# Designing a Minibinder against an RNase H Domain: Reading an Interface One Mutation at a Time

The target is an RNase H domain-containing protein from Onchocercidae, and the sequence below may be one domain of it. The chemical problem is a mixed surface. Greasy side chains from a strand and a helix lie beside a cluster of aromatic rings, with charged residues of both signs scattered around them. A binder must cover the greasy parts with matching nonpolar groups, satisfy the exposed strand backbone, and place its charges opposite the right partners.

Every structure and every outcome described here was computed, not measured in a laboratory, so whether any of these designs really binds is unknown.

Target sequence: MQVHVFTDASSVAYSAAVYLRSHRSQGIETLLVFAKSRIAPIKGMTIPRLELLAVLIGVRAARFIIMQLELETTAVALWSDSKCAIHWIQNHSKLLPRFVQNRVEEIREAKFLFRHIPSEHNPVDVATKEIYPRKLGKYELWWYGPSWLKENEFSWPQWE

Starting binder, an 87-residue minibinder: SKEEARELERLYKEFERLFKIAVKYGGGAEEMLKVLRKMVLFTDDPILKRAAKLNIRLAEKDPDNGNYRQNLRSIARQVYKDYMAAQ

In the starting model, the binder used mainly its third and fourth helices. From helix 3, Ile47, Arg50, Ala51, Leu54 and Leu58 faced target residues Leu71, Leu69, Glu70, Phe64 and Phe34. From helix 4, Asn67, Gln70, Asn71, Arg73, Ser74 and Arg77 covered the target strand from Leu32 to Lys36 and the aromatic pair Trp142 and Trp143. Around the edge, the binder's Asp45 and Asp82 formed salt bridges with the target's Arg24, and its Lys81 formed one with the target's Glu29.

Each variant below was compared with the baseline, meaning the best design up to that point. The starting design was the first baseline.

## 1. Valine in place of Ile47

Ile47 sat at the beginning of binder helix 3, where it lay against the target's Leu71. The mutation shortened a nonpolar side chain without changing its character.

Predicted binding was essentially unchanged, and the baseline stayed as it was. Val47 still rested on Leu71, and the binder's Arg77 picked up a contact with the target's Tyr144. The likely reason for the tie is that valine is nonpolar too, and large enough to keep the contact.

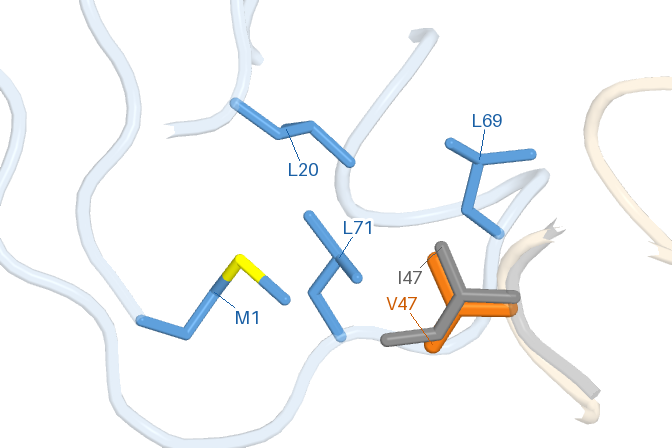
Valine in place of Ile47, with the old side chain in gray, the new one in orange and target residues Met1, Leu20, Leu69 and Leu71 in blue. Only one of the repeated predictions is pictured each time, with dashes for its possible hydrogen bonds; only those that persist from model to model count as bonds in the text.

## 2. Tyrosine in place of Arg50

Arg50, also on helix 3, did several jobs at once. Its side chain hydrogen-bonded to the backbone of the target's Leu69, lay along Leu69 and Glu70, and formed a salt bridge with Glu70. The mutation exchanged a long positive side chain for a neutral aromatic one.

The modelled interface deteriorated badly, and the baseline was kept. The variant could not be placed against the target with any confidence, so there were no new contacts to interpret. Tyrosine carries no positive charge to pair with Glu70, which probably accounts for at least part of the loss.

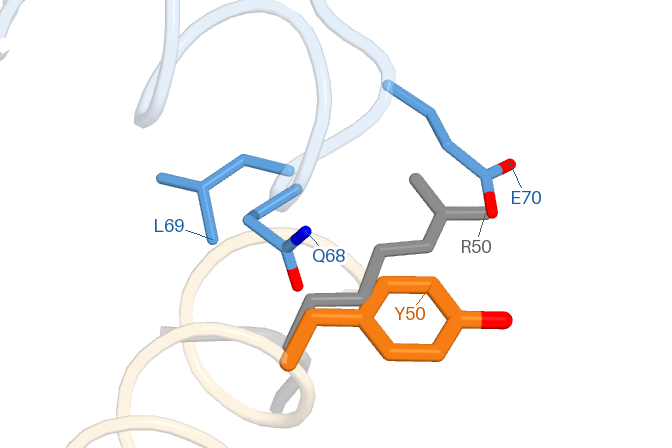
Tyrosine in place of Arg50, laid onto the earlier design's pose, with target residues Gln68, Leu69 and Glu70.

## 3. Aspartate in place of Ala51

Ala51 was the small neighbor of Arg50 on helix 3, and it touched the target's Leu69. The mutation put a larger, negatively charged side chain at that spot.

Predicted binding was far weaker, and the baseline did not change. Once again the model offered no trustworthy placement for the variant. A charged group facing a leucine is a plausible cause, although aspartate is also bigger than alanine, and this one variant cannot separate the two effects.

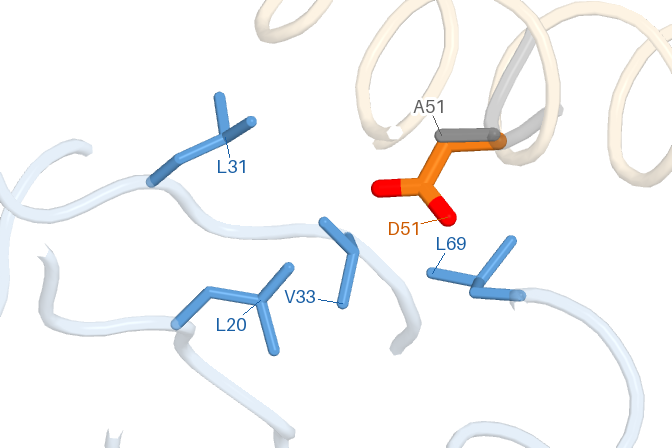
Aspartate in place of Ala51, laid onto the earlier design's pose, with target residues Leu20, Leu31, Val33 and Leu69.

## 4. Asparagine in place of Tyr25

Tyr25 belonged to binder helix 1 and had no steady contact with the target. The mutation replaced an aromatic ring with a small polar side chain.

The prediction hardly moved, and the baseline carried on unaltered. Asn25 made no steady contact either, while the binder's Gln70 lost its packing against the target's Trp142. The simplest inference is that a side chain away from the target has little direct influence on binding.

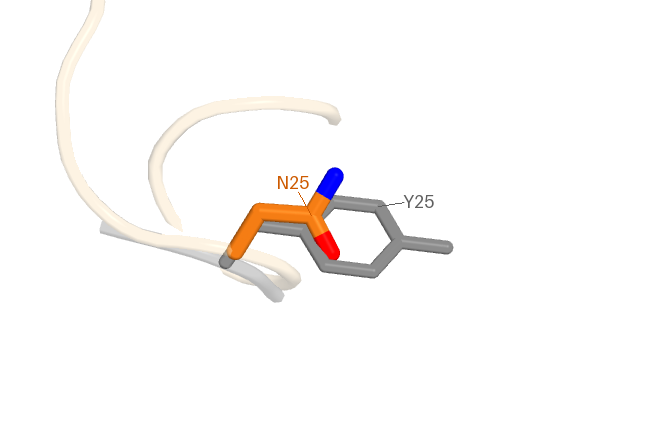
Asparagine in place of Tyr25, with no target residue close enough to be drawn.

## 5. Asparagine in place of Arg57

Arg57, on helix 3, hydrogen-bonded to the target's Gln68. The mutation gave a shorter side chain that was still polar but no longer charged.

The variant came out level with the baseline, which was retained. Asn57 had no steady contact with the target, so the hydrogen bond to Gln68 had gone without a noticeable penalty. That bond was probably worth little to the modelled interface.

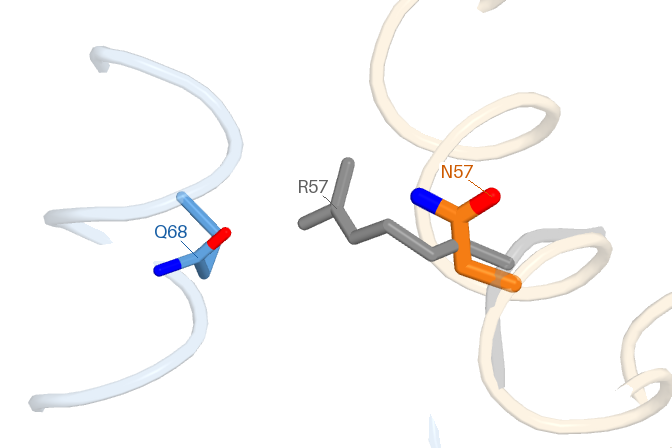
Asparagine in place of Arg57, with target residue Gln68.

## 6. Arginine in place of Ile47

This variant returned to Ile47, the residue resting on the target's Leu71. Where valine had kept the position nonpolar, this mutation introduced a long, positively charged side chain.

Predicted binding became far weaker, and Ile47 stayed in the baseline. No reliable pose emerged. Read beside the valine variant, the result suggests that this position tolerates a modest change in size but not a charge set against a leucine.

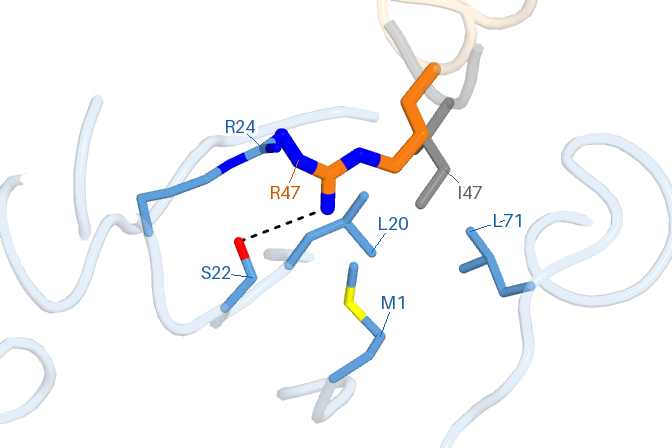
Arginine in place of Ile47, with target residues Met1, Leu20, Ser22, Arg24 and Leu71.

## 7. Glutamine in place of Arg50

Here Arg50, with its salt bridge to the target's Glu70 and its hydrogen bond to the backbone of Leu69, was changed to glutamine. The new side chain was polar and fairly long, but neutral.

The modelled interface was much worse, and the baseline kept its arginine. Gln50 still lay against Leu69, but the salt bridge and the backbone hydrogen bond were both missing. A new hydrogen bond from the binder's Lys81 to the target's Tyr144 did not make up for them. The missing positive charge is the likely culprit, since neither neutral replacement at this position held up.

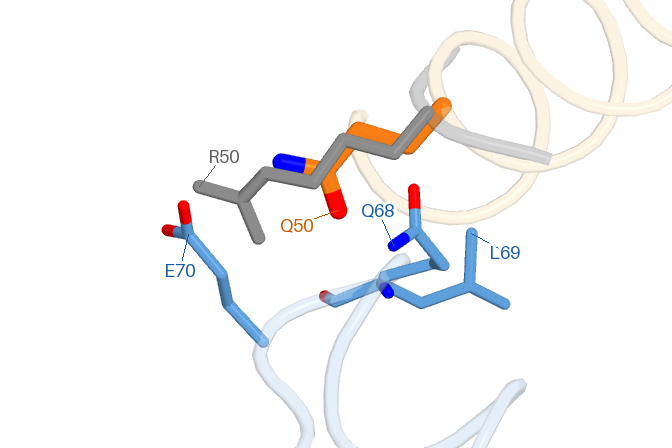
Glutamine in place of Arg50, with target residues Gln68, Leu69 and Glu70.

## 8. Tyrosine in place of Leu54

Leu54 sat midway along helix 3, against the target's Phe64 and Gln68. The mutation brought in a bulkier aromatic side chain with a polar hydroxyl group.

Predicted binding fell sharply, and leucine remained in the baseline. The model gave no dependable placement for the variant. Tyrosine may simply have been too large for the space that leucine filled, though its hydroxyl could also have contributed.

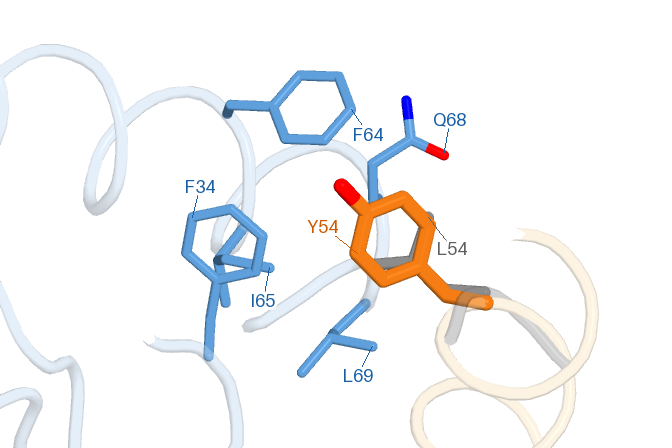
Tyrosine in place of Leu54, with target residues Phe34, Phe64, Ile65, Gln68 and Leu69.

## 9. Isoleucine in place of Arg69

Arg69 was on binder helix 4 and had no steady contact with the target. The mutation removed a positive charge and left a nonpolar side chain.

Predicted binding was stronger, and this variant became the new baseline, so Ile69 was carried forward. Yet Ile69 did not touch the target steadily either. The only recorded change was that the binder's Lys81 no longer sat near the like-charged Lys150 of the target. The contacts do not really explain the gain.

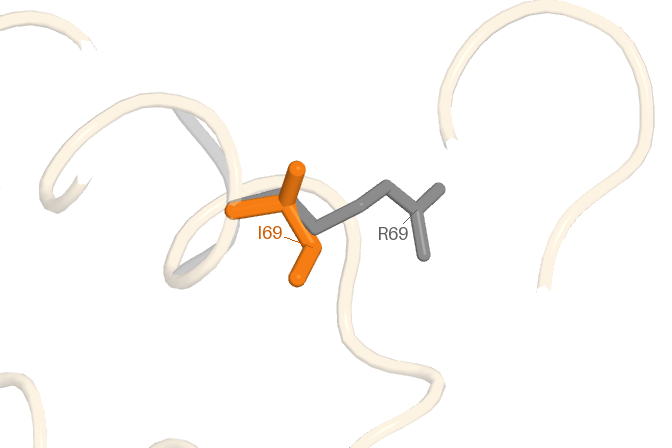
Isoleucine in place of Arg69, with no target residue close enough to be drawn.

## 10. Glutamate in place of Lys24

Lys24, on helix 1, had no steady contact in the baseline that now carried Ile69. The mutation reversed its charge from positive to negative.

The outcome was a draw, and the baseline was unchanged. Glu24 did reach the target's Arg134, a residue of opposite charge, and the binder's Arg77 gained contact with Tyr144. Neither addition showed up as stronger predicted binding, so contacts here seem to carry little weight.

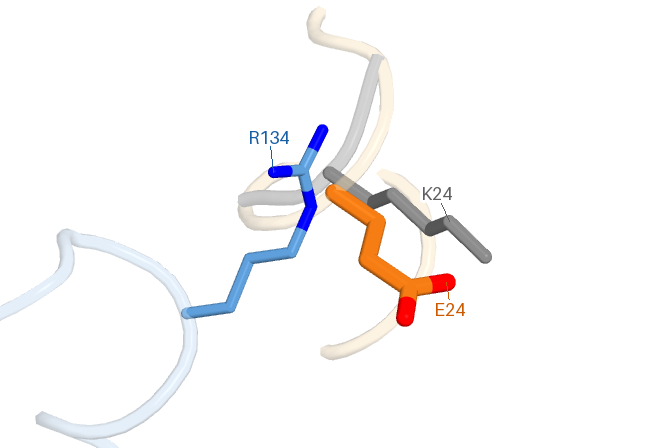
Glutamate in place of Lys24, with target residue Arg134.

## 11. Glutamine in place of Arg50, with Ile69 present

The glutamine mutation was made again, this time on the baseline containing Ile69. Arg50 still had its salt bridge to the target's Glu70, its hydrogen bond to the Leu69 backbone, and its packing along both residues.

As before, predicted binding was far weaker, and Arg50 was kept. Gln50 held on to Leu69 alone, and Lys81 again came close to the target's like-charged Lys150. The repeated result fits the earlier inference that a neutral side chain cannot stand in for arginine beside Glu70.

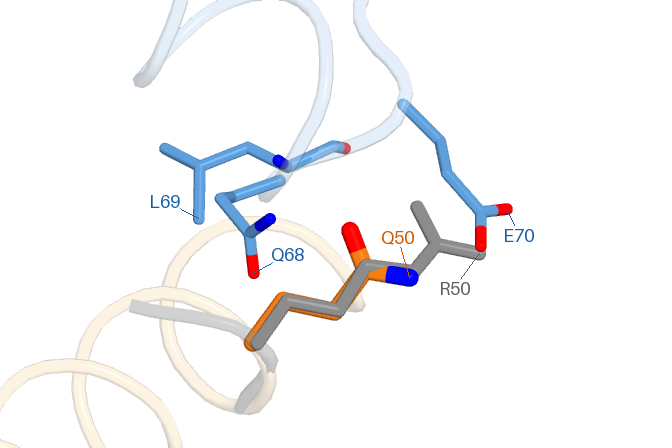
Glutamine in place of Arg50 on the baseline with Ile69, with target residues Gln68, Leu69 and Glu70.

## 12. Valine in place of Asn71

Asn71 lay on helix 4, facing the target strand. It touched Phe34, and its side chain hydrogen-bonded to the backbone of Ala35. The mutation gave up that polar group for a compact nonpolar one.

The modelled interface improved, and the variant became the baseline, now carrying both Ile69 and Val71. Val71 lay against Leu32, Val33 and Phe34, while the hydrogen bond to Ala35 was gone. Nonpolar contact with these greasy neighbors probably outweighed the lost bond.

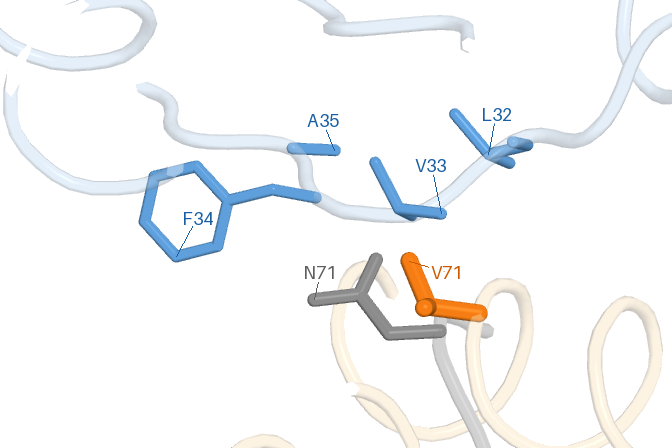
Valine in place of Asn71, with target residues Leu32, Val33, Phe34 and Ala35.

## 13. Glutamine in place of Phe19

In the current baseline, Phe19 of helix 1 rested on the target's Trp143. The mutation replaced its aromatic ring with a polar, uncharged side chain.

Predicted binding barely differed, and the baseline was left alone. Gln19 found no steady partner, and the binder's Val23 lost its packing on the target's Tyr132. Losing both contacts without a clear penalty suggests that this edge of the interface contributed little.

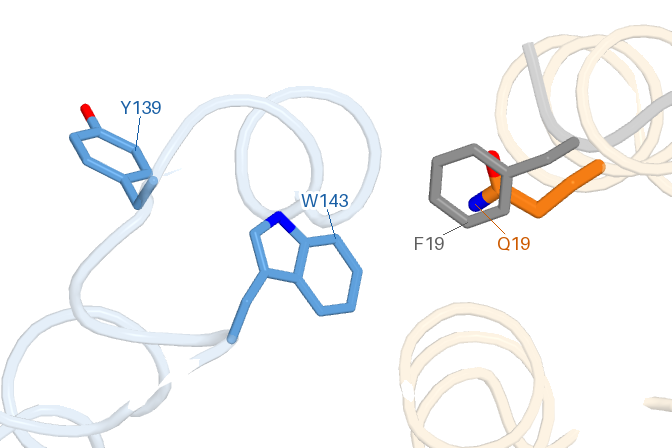
Glutamine in place of Phe19, with target residues Tyr139 and Trp143.

## 14. Phenylalanine in place of Leu58

Leu58, on helix 3, lay against the target's Phe34. The mutation kept the position nonpolar but made it larger and aromatic.

The two designs were predicted to bind about equally well, so leucine stayed. Phe58 touched both Phe34 and Phe64, while Val23 lost its packing on Tyr132. Either nonpolar side chain appears to suit this spot, and the additional ring contact brought no visible advantage.

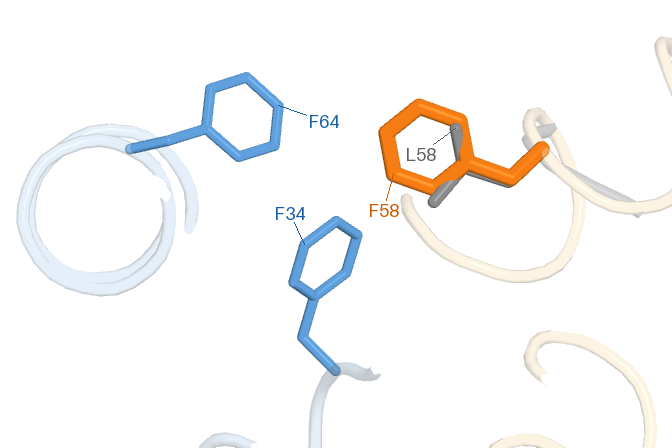
Phenylalanine in place of Leu58, with target residues Phe34 and Phe64.

## 15. Glutamate in place of Ala85

Ala85, near the end of helix 4, only grazed the target's Gln26. The mutation added a longer, negatively charged side chain.

There was no meaningful change in predicted binding, and the baseline kept alanine. Glu85 ended up near the target's Glu29, which is also negative. That pairing should be unfavorable, but at this edge its effect was evidently too small to register.

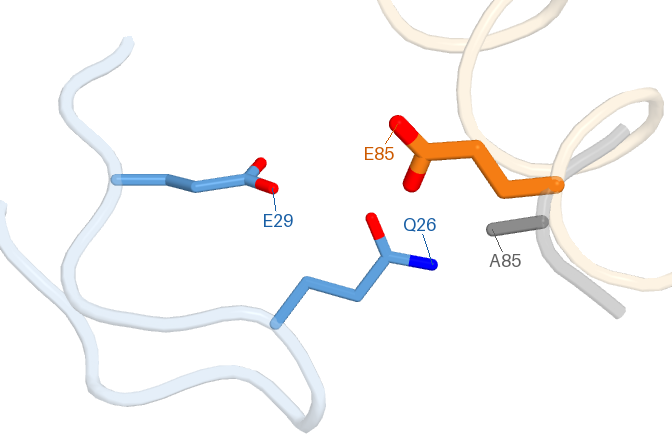
Glutamate in place of Ala85, with target residues Gln26 and Glu29.

## 16. Tyrosine in place of Arg77

Arg77, on helix 4, hydrogen-bonded to the target's Tyr144 in the current baseline. The mutation substituted a neutral aromatic side chain for a charged one.

Predicted binding held steady, and Arg77 was retained. Tyr77 made only marginal contact with Tyr144, and the hydrogen bond had disappeared. As with Arg57, a single hydrogen bond at this position seems to have been dispensable.

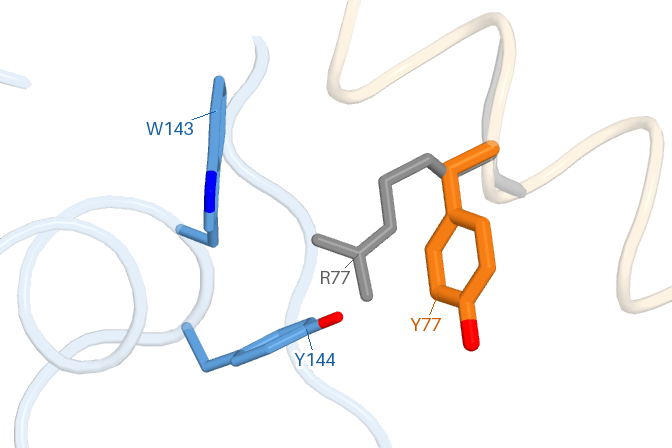
Tyrosine in place of Arg77, with target residues Trp143 and Tyr144.

## The overall best design

The best design was the baseline left standing after these variants: the starting binder with isoleucine in place of Arg69 and valine in place of Asn71. Its predicted binding was far stronger than that of the starting design, and its interface was modelled with confidence.

Best binder sequence: SKEEARELERLYKEFERLFKIAVKYGGGAEEMLKVLRKMVLFTDDPILKRAAKLNIRLAEKDPDNGNYIQVLRSIARQVYKDYMAAQ

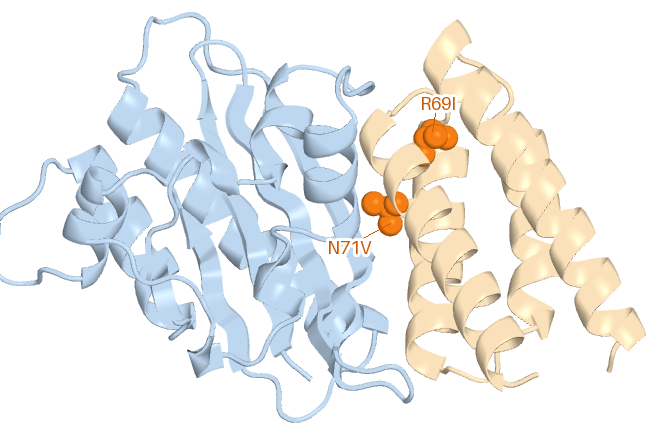
The whole final complex, with the target in pale blue, the binder in pale orange and the side chains that differ from the start as orange spheres.

## What this target wants from a binder

The predictions favored a nonpolar face on helix 3. Position 47 needed an aliphatic side chain against the target's Leu71: isoleucine and valine served equally well, and arginine was heavily penalized. Position 54 favored leucine over tyrosine beside Phe64 and Gln68. Position 58 accepted leucine or phenylalanine against Phe34. At position 51, small, uncharged alanine was strongly preferred to aspartate near Leu69.

Position 50 made the clearest demand for charge. Arginine paired with Glu70 and bonded to the Leu69 backbone, while tyrosine once and glutamine twice were predicted to be far worse.

On helix 4, position 71 favored nonpolar valine over asparagine, against Leu32, Val33 and Phe34. Isoleucine was also favored over arginine at position 69, but without a contact that explains why, so that lesson should be applied with caution.

The outer positions were more forgiving. The changes tried at 19, 24, 25, 57, 77 and 85 made little difference, even when a contact appeared or vanished. Other contacts in the final model look sensible but were never tested by mutation. Among them are the side-chain hydrogen bonds from Asn55 and Ser74 to the target's strand backbone, and the salt bridges from Asp45 and Asp82 to Arg24 and from Lys81 to Glu29.

For a new binder, then, the predictions favor keeping the positions that face Leu69, Leu71 and the Leu32 to Phe34 strand nonpolar and well fitted, and keeping an arginine opposite Glu70. They advise against placing a charge on the greasy contacts at 47 and 51, or unneeded bulk at 54. They also caution against counting contacts as though each were worth the same.